Engineer: A tryptophan, the only aromatic residue in the binding site, sits on a helix of our target, a globin from Verrucomicrobiota.

The target sequence is: MTFGEPALRCRVDLQTTTDSLFERLGGRPQLMRLLRHFYADVRQHQEIGPIFAAQISDWPAHLEKIGNFWSNVTGGPMRYDGPMPQRHFPLGLEPRHFEAWLDLWRRNCRIYLAPGEADEMIAAAEAIGERLRWLIGRNQAAGA

The starting nanobody, numbered sequentially rather than by an antibody scheme, is: EVQLVESGGGLVQAGGSLRLSCVASGINIEGRILAWYRQPPGNERDWVATIINGFTFYADSVKGRFTVSRDNAKNTLYLQMNSLEPEDTATYYCWDVRSKIWGQGTLVTVSS

Predicted complex (target, then binder):
């Protein structure tokens, strides 16, 4: 009898049941791993990195808030009671900046998540982003 | 194996309401990301709404008028459409992100 060998049989059995996206992507540790890699790419990006850096000074705290949001959205522990996701993006993003952000998100999801869960996380960000892209476009049109 | 079957479309006058259904088989919709799309005649398929766990997201053109919901016991996704406008005329499709399966679509025609 070996300790620590439960997950594979349970995971196969759970494929026939309802697991949340949070559980299927690997829970909080894997969510935070994805977010750390993704935002490292965002911070290094030539166009969007400086926009984020100008508005975010405490990255560990910022990443925890983002992790709480994604945990809640994906069916994990309910630790997020803040505003809608649009308030977690810096002001001054243009539609092309959001497309760059989405491209980095897609790349990181595909690298760090299993294919099905990557597709679901990408679709989630795209749905959230359709609202954000619309709001960004309205601000640009109104300011022009 | 995976099938999504839309129903509830039809002809309705502007200002009216319809409720679309998408019955799933071969998957359990609980915990899935599901979406509604629509294809207006002669145009590309447009995103309408997405349900993720207990959260719902809407295209701005339908926000406040359309409501997506699901009944896990019936394995069914719904789209309640109120205050319909002629611009809502389209074939409506449900979509399961994980399986990449579309339904066959259901036609909604809104007359003035």
């Amino acid at each position: 009898m070996t300790f620590g060998e439960p997950a594979l049989r349970c995971r196969v059995d759970l494929q026939t049941t309802t697991d949340s996206l949070f559980e299927r992507l690997g829970g909080r540790p894997q969510l935070m791993r994805l977010l750390r890699h993704f935002y490292a790419d965002v911070r290094q990006h030539q166009e969007i990195g400086p926009i984020f850096a100008a508005q975010i000074s405490d990255w560990p705290a910022h990443l925890e808030k983002i992790g709480n949001f994604w945990s809640n959205v994906t069916g994990g522990p309910m630790r997020y009671d803040g505003p809608m996701p649009q308030r977690h993006f810096p002001l001054g993003l243009e539609p092309r900046h959001f497309e760059a952000w989405l491209d980095l998100w897609r790349r990181n999801c595909r690298i760090y998540l299993a294919p099905g869960e990557a597709d679901e996380m990408i679709a989630a960000a795209e749905a959230i982003g359709e609202r954000l892209r619309w709001l960004i476009g309205r601000n640009q049109a109104a300011g022009a | 194996e995976v099938q999504l079957v839309e129903s509830g479309g039809g002809l309705v006058q502007a200002g009216g309401s319809l409720r679309l259904s998408c019955v799933a088989s071969g998957i359990n919709i609980e915990g899935r990301i599901l979406a509604w799309y629509r294809q207006p005649p002669g145009n590309e398929r447009d995103w309408v709404a997405t349900i993720i766990n207990g959260f719902t997201f809407y295209a701005d053109s339908v926000k406040g008028r359309f409501t997506v919901s699901r009944d896990n016991a019936k394995n069914t996704l719904y789209l309640q459409m109120n205050s319909l406008e002629p611009e809502d005329t389209a074939t409506y499709y449900c979509w399961d992100v994980r399986s990449k399966i579309w339904g066959q679509g259901t036609l909604v025609t809104v007359s003035s």

How do they meet?

Analyst: The structures and the changes in binding all come from computed predictions, with nothing measured. That tryptophan, the target's Trp134, meets the binder's framework Asp60. CDR2 covers the target's hydrophobic Val73, Ala124, Ala127 and Ile128, while CDR3 faces its acidic Asp119 and Glu120.

Engineer: What do F57L and V97L do?

Analyst: Predicted affinity is much lower. In the starting design, our reference, CDR2's Phe57 rests on the target's Ala127 and Ile128, and CDR3's Val97 on its Asp119, Glu120 and Ala123. The mutant cannot be placed reliably, so lost ring contact at 57 or crowding at 97 are only possibilities.

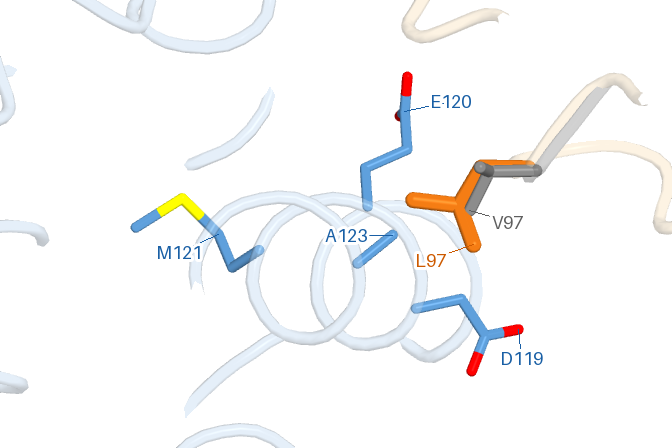
V97L is overlaid on the reference pose, old side chain gray and new orange, with target Asp119, Glu120 and Ala123 in blue. Here and below, any dashes link polar atoms that lie close in one sampled model; the text follows the consensus of the predictions, so the two can differ.

Engineer: And E30Q, G31S and I52A?

Analyst: They are expected to reduce affinity. CDR1's Glu30 and Gly31 make little or no contact, whereas CDR2's Ile52 lies against the target's Val73 and Ala124. Alanine might leave a gap there, though the mutant's placement is uncertain.

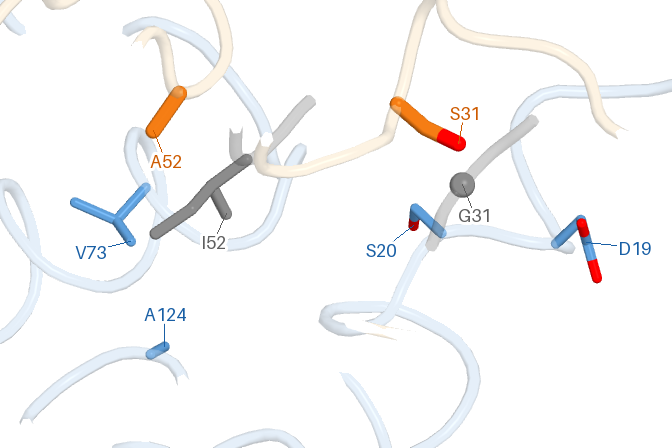
G31S and I52A appear with target Asp19, Ser20, Val73 and Ala124.

Engineer: What about N53D, F55Y and R98K?

Analyst: This mutant has far lower predicted affinity. In the reference, CDR2's Asn53 grazes the target's Asn72 to Gly75, and its neighbour Phe55 covers target Asn72 and Val73. CDR3's Arg98 leans on the target's Arg24 and Glu120. Added polarity may suit the valine patch poorly, but no dependable structure supports that.

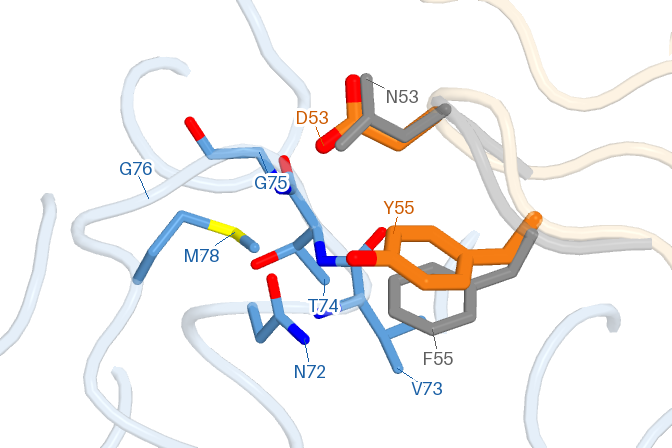
F55Y and N53D are overlaid on the reference pose near target Asn72 to Gly76.

Engineer: How do I33V, F57H and R98S fare?

Analyst: They are expected to reduce affinity sharply. CDR1's Ile33 and CDR3's Arg98 both touch the target's Glu120, and both get shorter, while histidine offers a more polar ring to its Ala127 and Ile128. Any could matter, and the new contacts are unresolved.

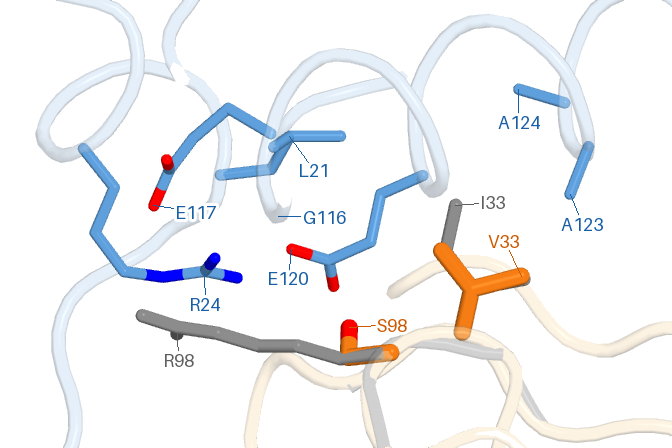
R98S and I33V are overlaid on the reference pose near target Arg24 and Glu120.

Engineer: What happens with G31P, I33Y and F55L?

Analyst: Predicted affinity is much lower, with no trustworthy binding mode. Proline restricts the CDR1 backbone, tyrosine adds bulk beside the target's Glu120, and leucine removes the ring over its Val73. Their effects cannot be separated.

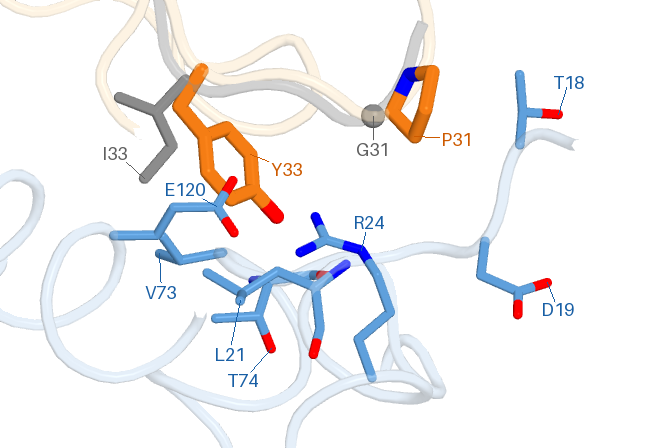
I33Y and G31P are overlaid on the reference pose near target Asp19, Arg24 and Glu120.

Engineer: And N28A with N53W?

Analyst: The pair is expected to reduce affinity. CDR1's Asn28 touches the target's Thr18, and alanine may fall short of it. Tryptophan may also be too large where the binder's Asn53 only skims the surface, but the mutant's geometry is unclear.

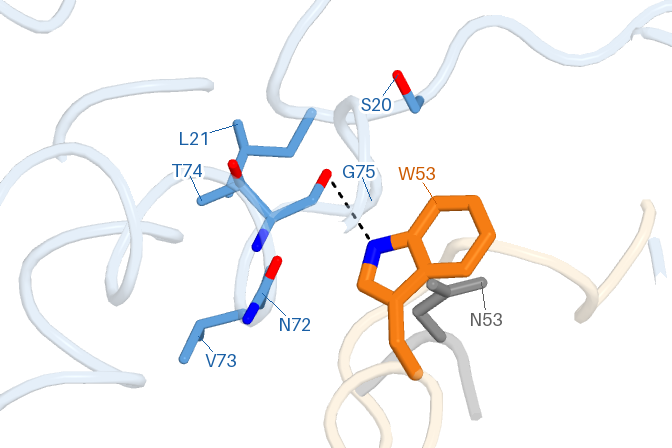
N53W appears with target Asn72, Val73, Thr74 and Gly75.

Engineer: What about I33M and V97T?

Analyst: Predicted affinity is lower. Both original side chains rest against the target's Glu120. Methionine is more flexible and threonine more polar, which could loosen that fit, although no reliable complex shows it.

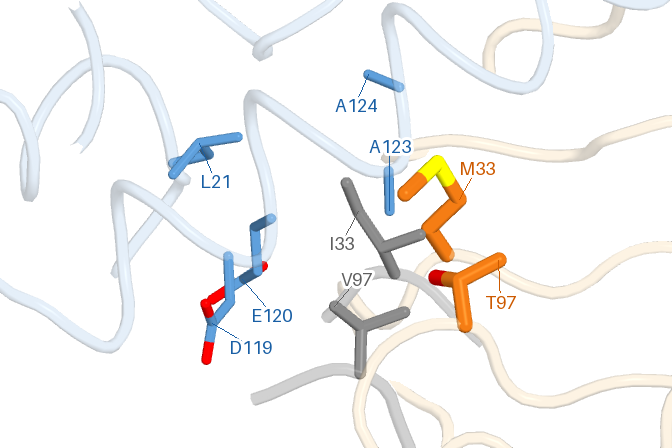
I33M and V97T appear with target Asp119, Glu120 and Ala123.

Engineer: How about F55P and R98P?

Analyst: These substitutions are expected to reduce affinity. They remove side chains that meet the target's Val73 and Glu120, respectively, and proline might distort either loop. Where this mutant sits is uncertain.

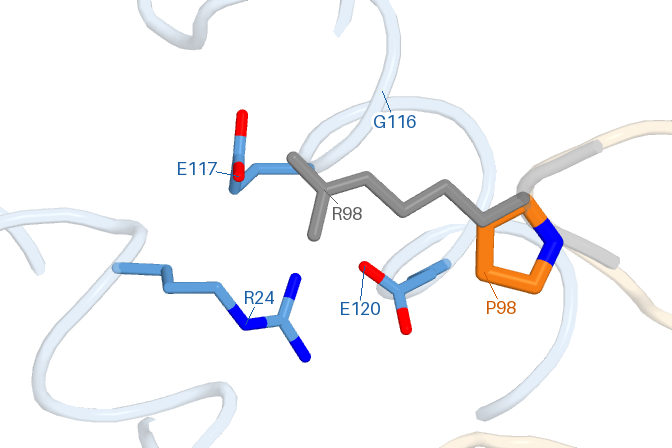
R98P is overlaid on the reference pose near target Arg24, Glu117 and Glu120.

Engineer: What do E30G, G31F and G54E give?

Analyst: Predicted affinity is much higher, and this mutant becomes the reference. Where the binder's Gly31 hardly reaches the target, Phe31 lies against its Thr18, Asp19 and Ser20 and makes a backbone hydrogen bond to its Arg24. The binder's Arg98 stops pressing on that like-charged arginine, touches target Gly116 and forms a salt bridge with target Glu120. Binder positions 30 and 54 make no lasting contact before or after, so 31 is a plausible contributor, though it is not isolated.

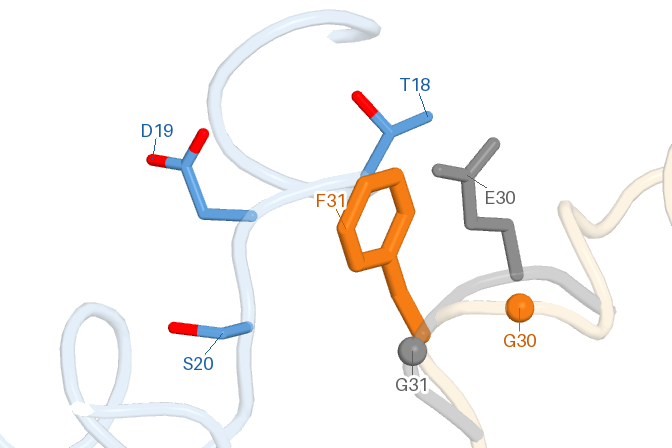
G31F and E30G appear with target Thr18, Asp19 and Ser20.

Engineer: And I33L with V97A?

Analyst: They are expected to enhance affinity, and both carry forward. The binder's Leu33 keeps isoleucine's packing and backbone hydrogen bond with target Glu120, and also reaches target Ala123 and Ala124. CDR3's Ala97 retains only the Glu120 contact, while nearby Trp95 settles on the target's Ala123 and the binder's Lys100 on its Asp119. The smaller residue may let its neighbours approach. In exchange, the binder's Ile52 leaves target Ala124, and CDR3's Arg98 loses its Glu120 salt bridge.

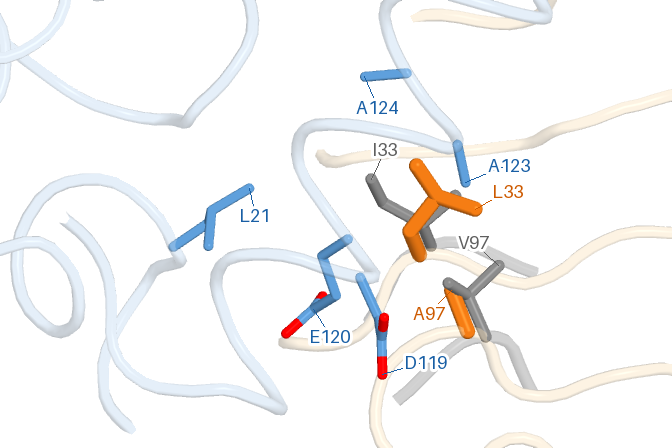
I33L and V97A appear with target Glu120, Ala123 and Ala124.

Engineer: What about F31N and K100R?

Analyst: Predicted affinity is higher, making this the reference. The binder's Asn31 gives up phenylalanine's contact with target Thr18 but hydrogen bonds to the backbone of target Thr17, keeping the Asp19 and Arg24 interactions. An aromatic ring thus seems unnecessary at this polar edge. CDR3's Arg100 packs and forms a salt bridge with the target's Asp119, just as lysine does. Either substitution could supply the gain.

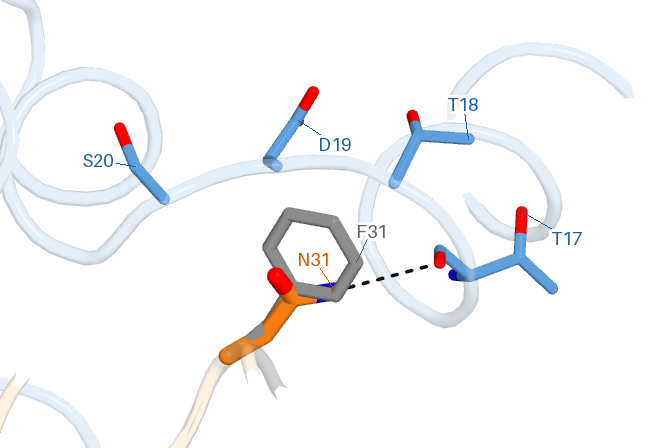
F31N appears with target Thr17, Thr18, Asp19 and Ser20.

Engineer: How do L33Q and E54P fare?

Analyst: They are expected to reduce affinity greatly, and the complex is poorly defined. Glutamine puts a polar amide where the binder's Leu33 covers the target's Ala123 and Ala124. CDR2's Glu54 only brushes the target's Met78, but proline could reshape the binder's loop.

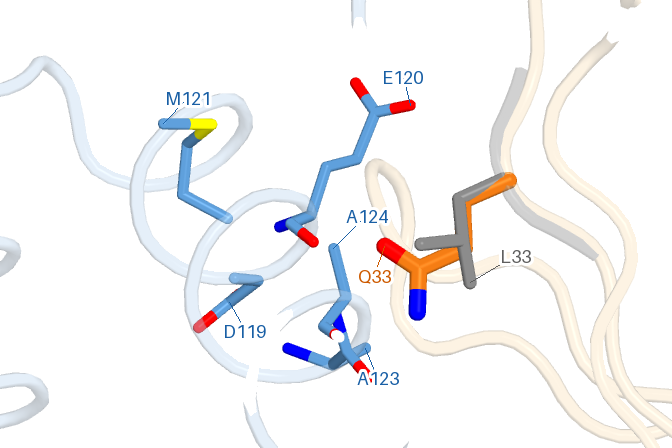
L33Q is overlaid on the reference pose near target Glu120, Ala123 and Ala124.

Engineer: And F55Y with A97V?

Analyst: Predicted affinity is lower. The binder's Tyr55 meets target Asn72 and Val73 as phenylalanine does. Valine at 97 regains target Asp119 and Ala123, but the binder's Trp95 and Arg100 lose their packing on those residues. That fits the idea that alanine leaves room for its neighbours, without excluding a cost from tyrosine's hydroxyl.

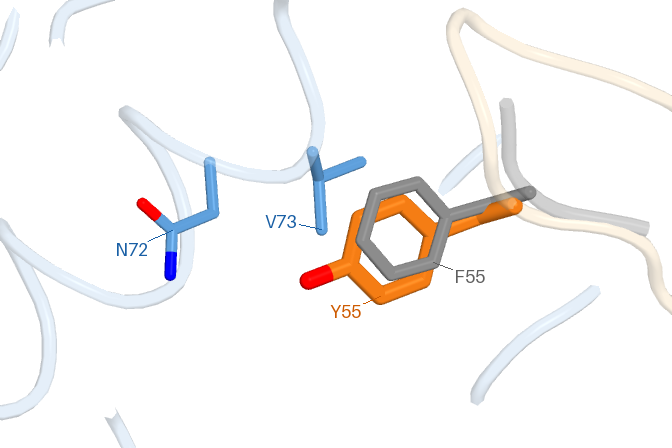
F55Y appears with target Asn72 and Val73.

Engineer: What happens with N28Y, I52Q and F57Y?

Analyst: The mutant's predicted affinity is far lower. The binder's Asn28 now only grazes target Thr17, while the other substitutions bring polar groups to contacts with the target's Val73, Ala127 and Ile128. Burying those groups may be costly, though no firm placement confirms it.

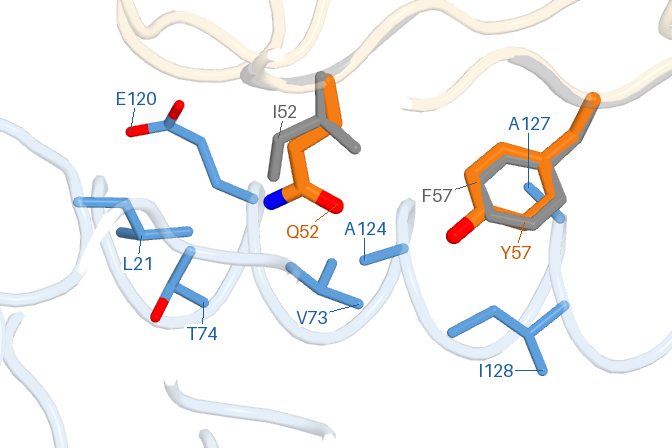
I52Q and F57Y are overlaid on the reference pose near target Val73, Ala127 and Ile128.

Engineer: How about L33Q and F57G?

Analyst: Together they are expected to reduce affinity steeply. Glutamine again replaces the leucine over the target's Ala123 and Ala124, and glycine removes the ring over its Ala127 and Ile128. Lost hydrophobic contact is a reasonable guess, as the mutant has no reliable arrangement.

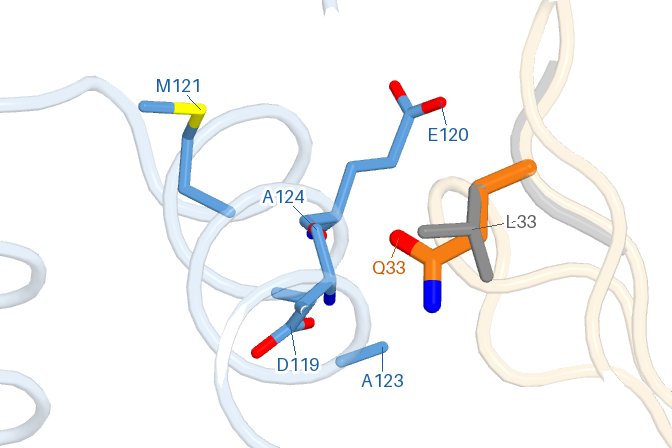
L33Q is overlaid on the reference pose beside target Asp119, Glu120, Ala123 and Ala124.

Engineer: And T50I with A97S?

Analyst: Predicted affinity is much lower. CDR2's Thr50 sits against the target's Ala127, where isoleucine may be too bulky, and serine makes the small contact with its Glu120 more polar. The new contacts are too uncertain to tell which matters.

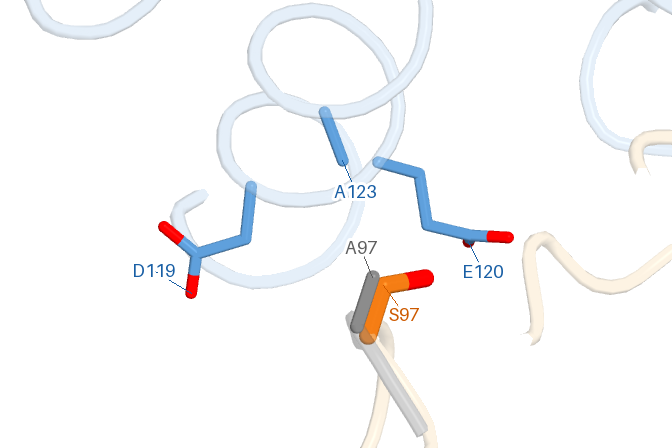
A97S is overlaid on the reference pose near target Asp119, Glu120 and Ala123.

Engineer: Which design comes out best?

Analyst: The one carrying E30G, G31N, I33L, G54E, V97A and K100R. Its interface is confidently modelled, and its predicted affinity is much higher than the starting design's.

Its sequence is: EVQLVESGGGLVQAGGSLRLSCVASGINIGNRLLAWYRQPPGNERDWVATIINEFTFYADSVKGRFTVSRDNAKNTLYLQMNSLEPEDTATYYCWDARSRIWGQGTLVTVSS

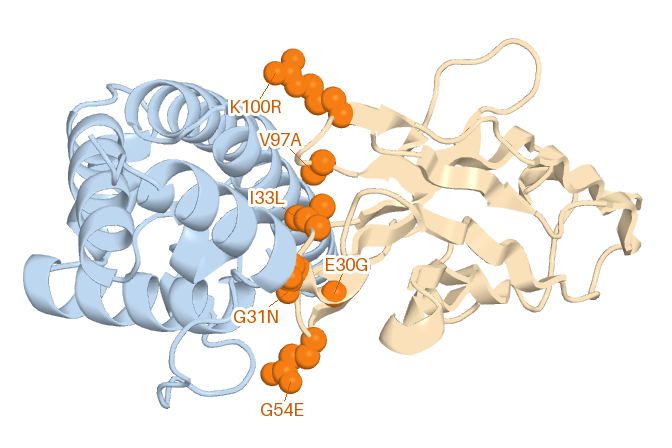
The final complex shows the target in pale blue and the binder in pale orange, with side chains that differ from the start as orange spheres.

Engineer: So what does this target want from a binder?

Analyst: The predictions favor a hydrophobic centre with polar edges, though substitutions always come in groups, so individual preferences are inferred. In the centre, the binder's Ile52 and Phe55 cover target Val73, while its Trp47, Thr50 and Phe57 gather on target Ala127. Leucine at 33 and a small alanine at 97 face target Glu120, apparently leaving room for the binder's Trp95 on target Ala123.

At the edges, they favor a side chain at 31, such as asparagine, that engages the target around Thr17 and Asp19, and positive charges at 98 and 100 to pair with its Glu117 and Asp119. They disfavor combinations that replace the binder's Phe55 or Phe57, shrink its Ile52, put polar groups at 33 or 52, enlarge its Ala97, or bring proline into the binding loops.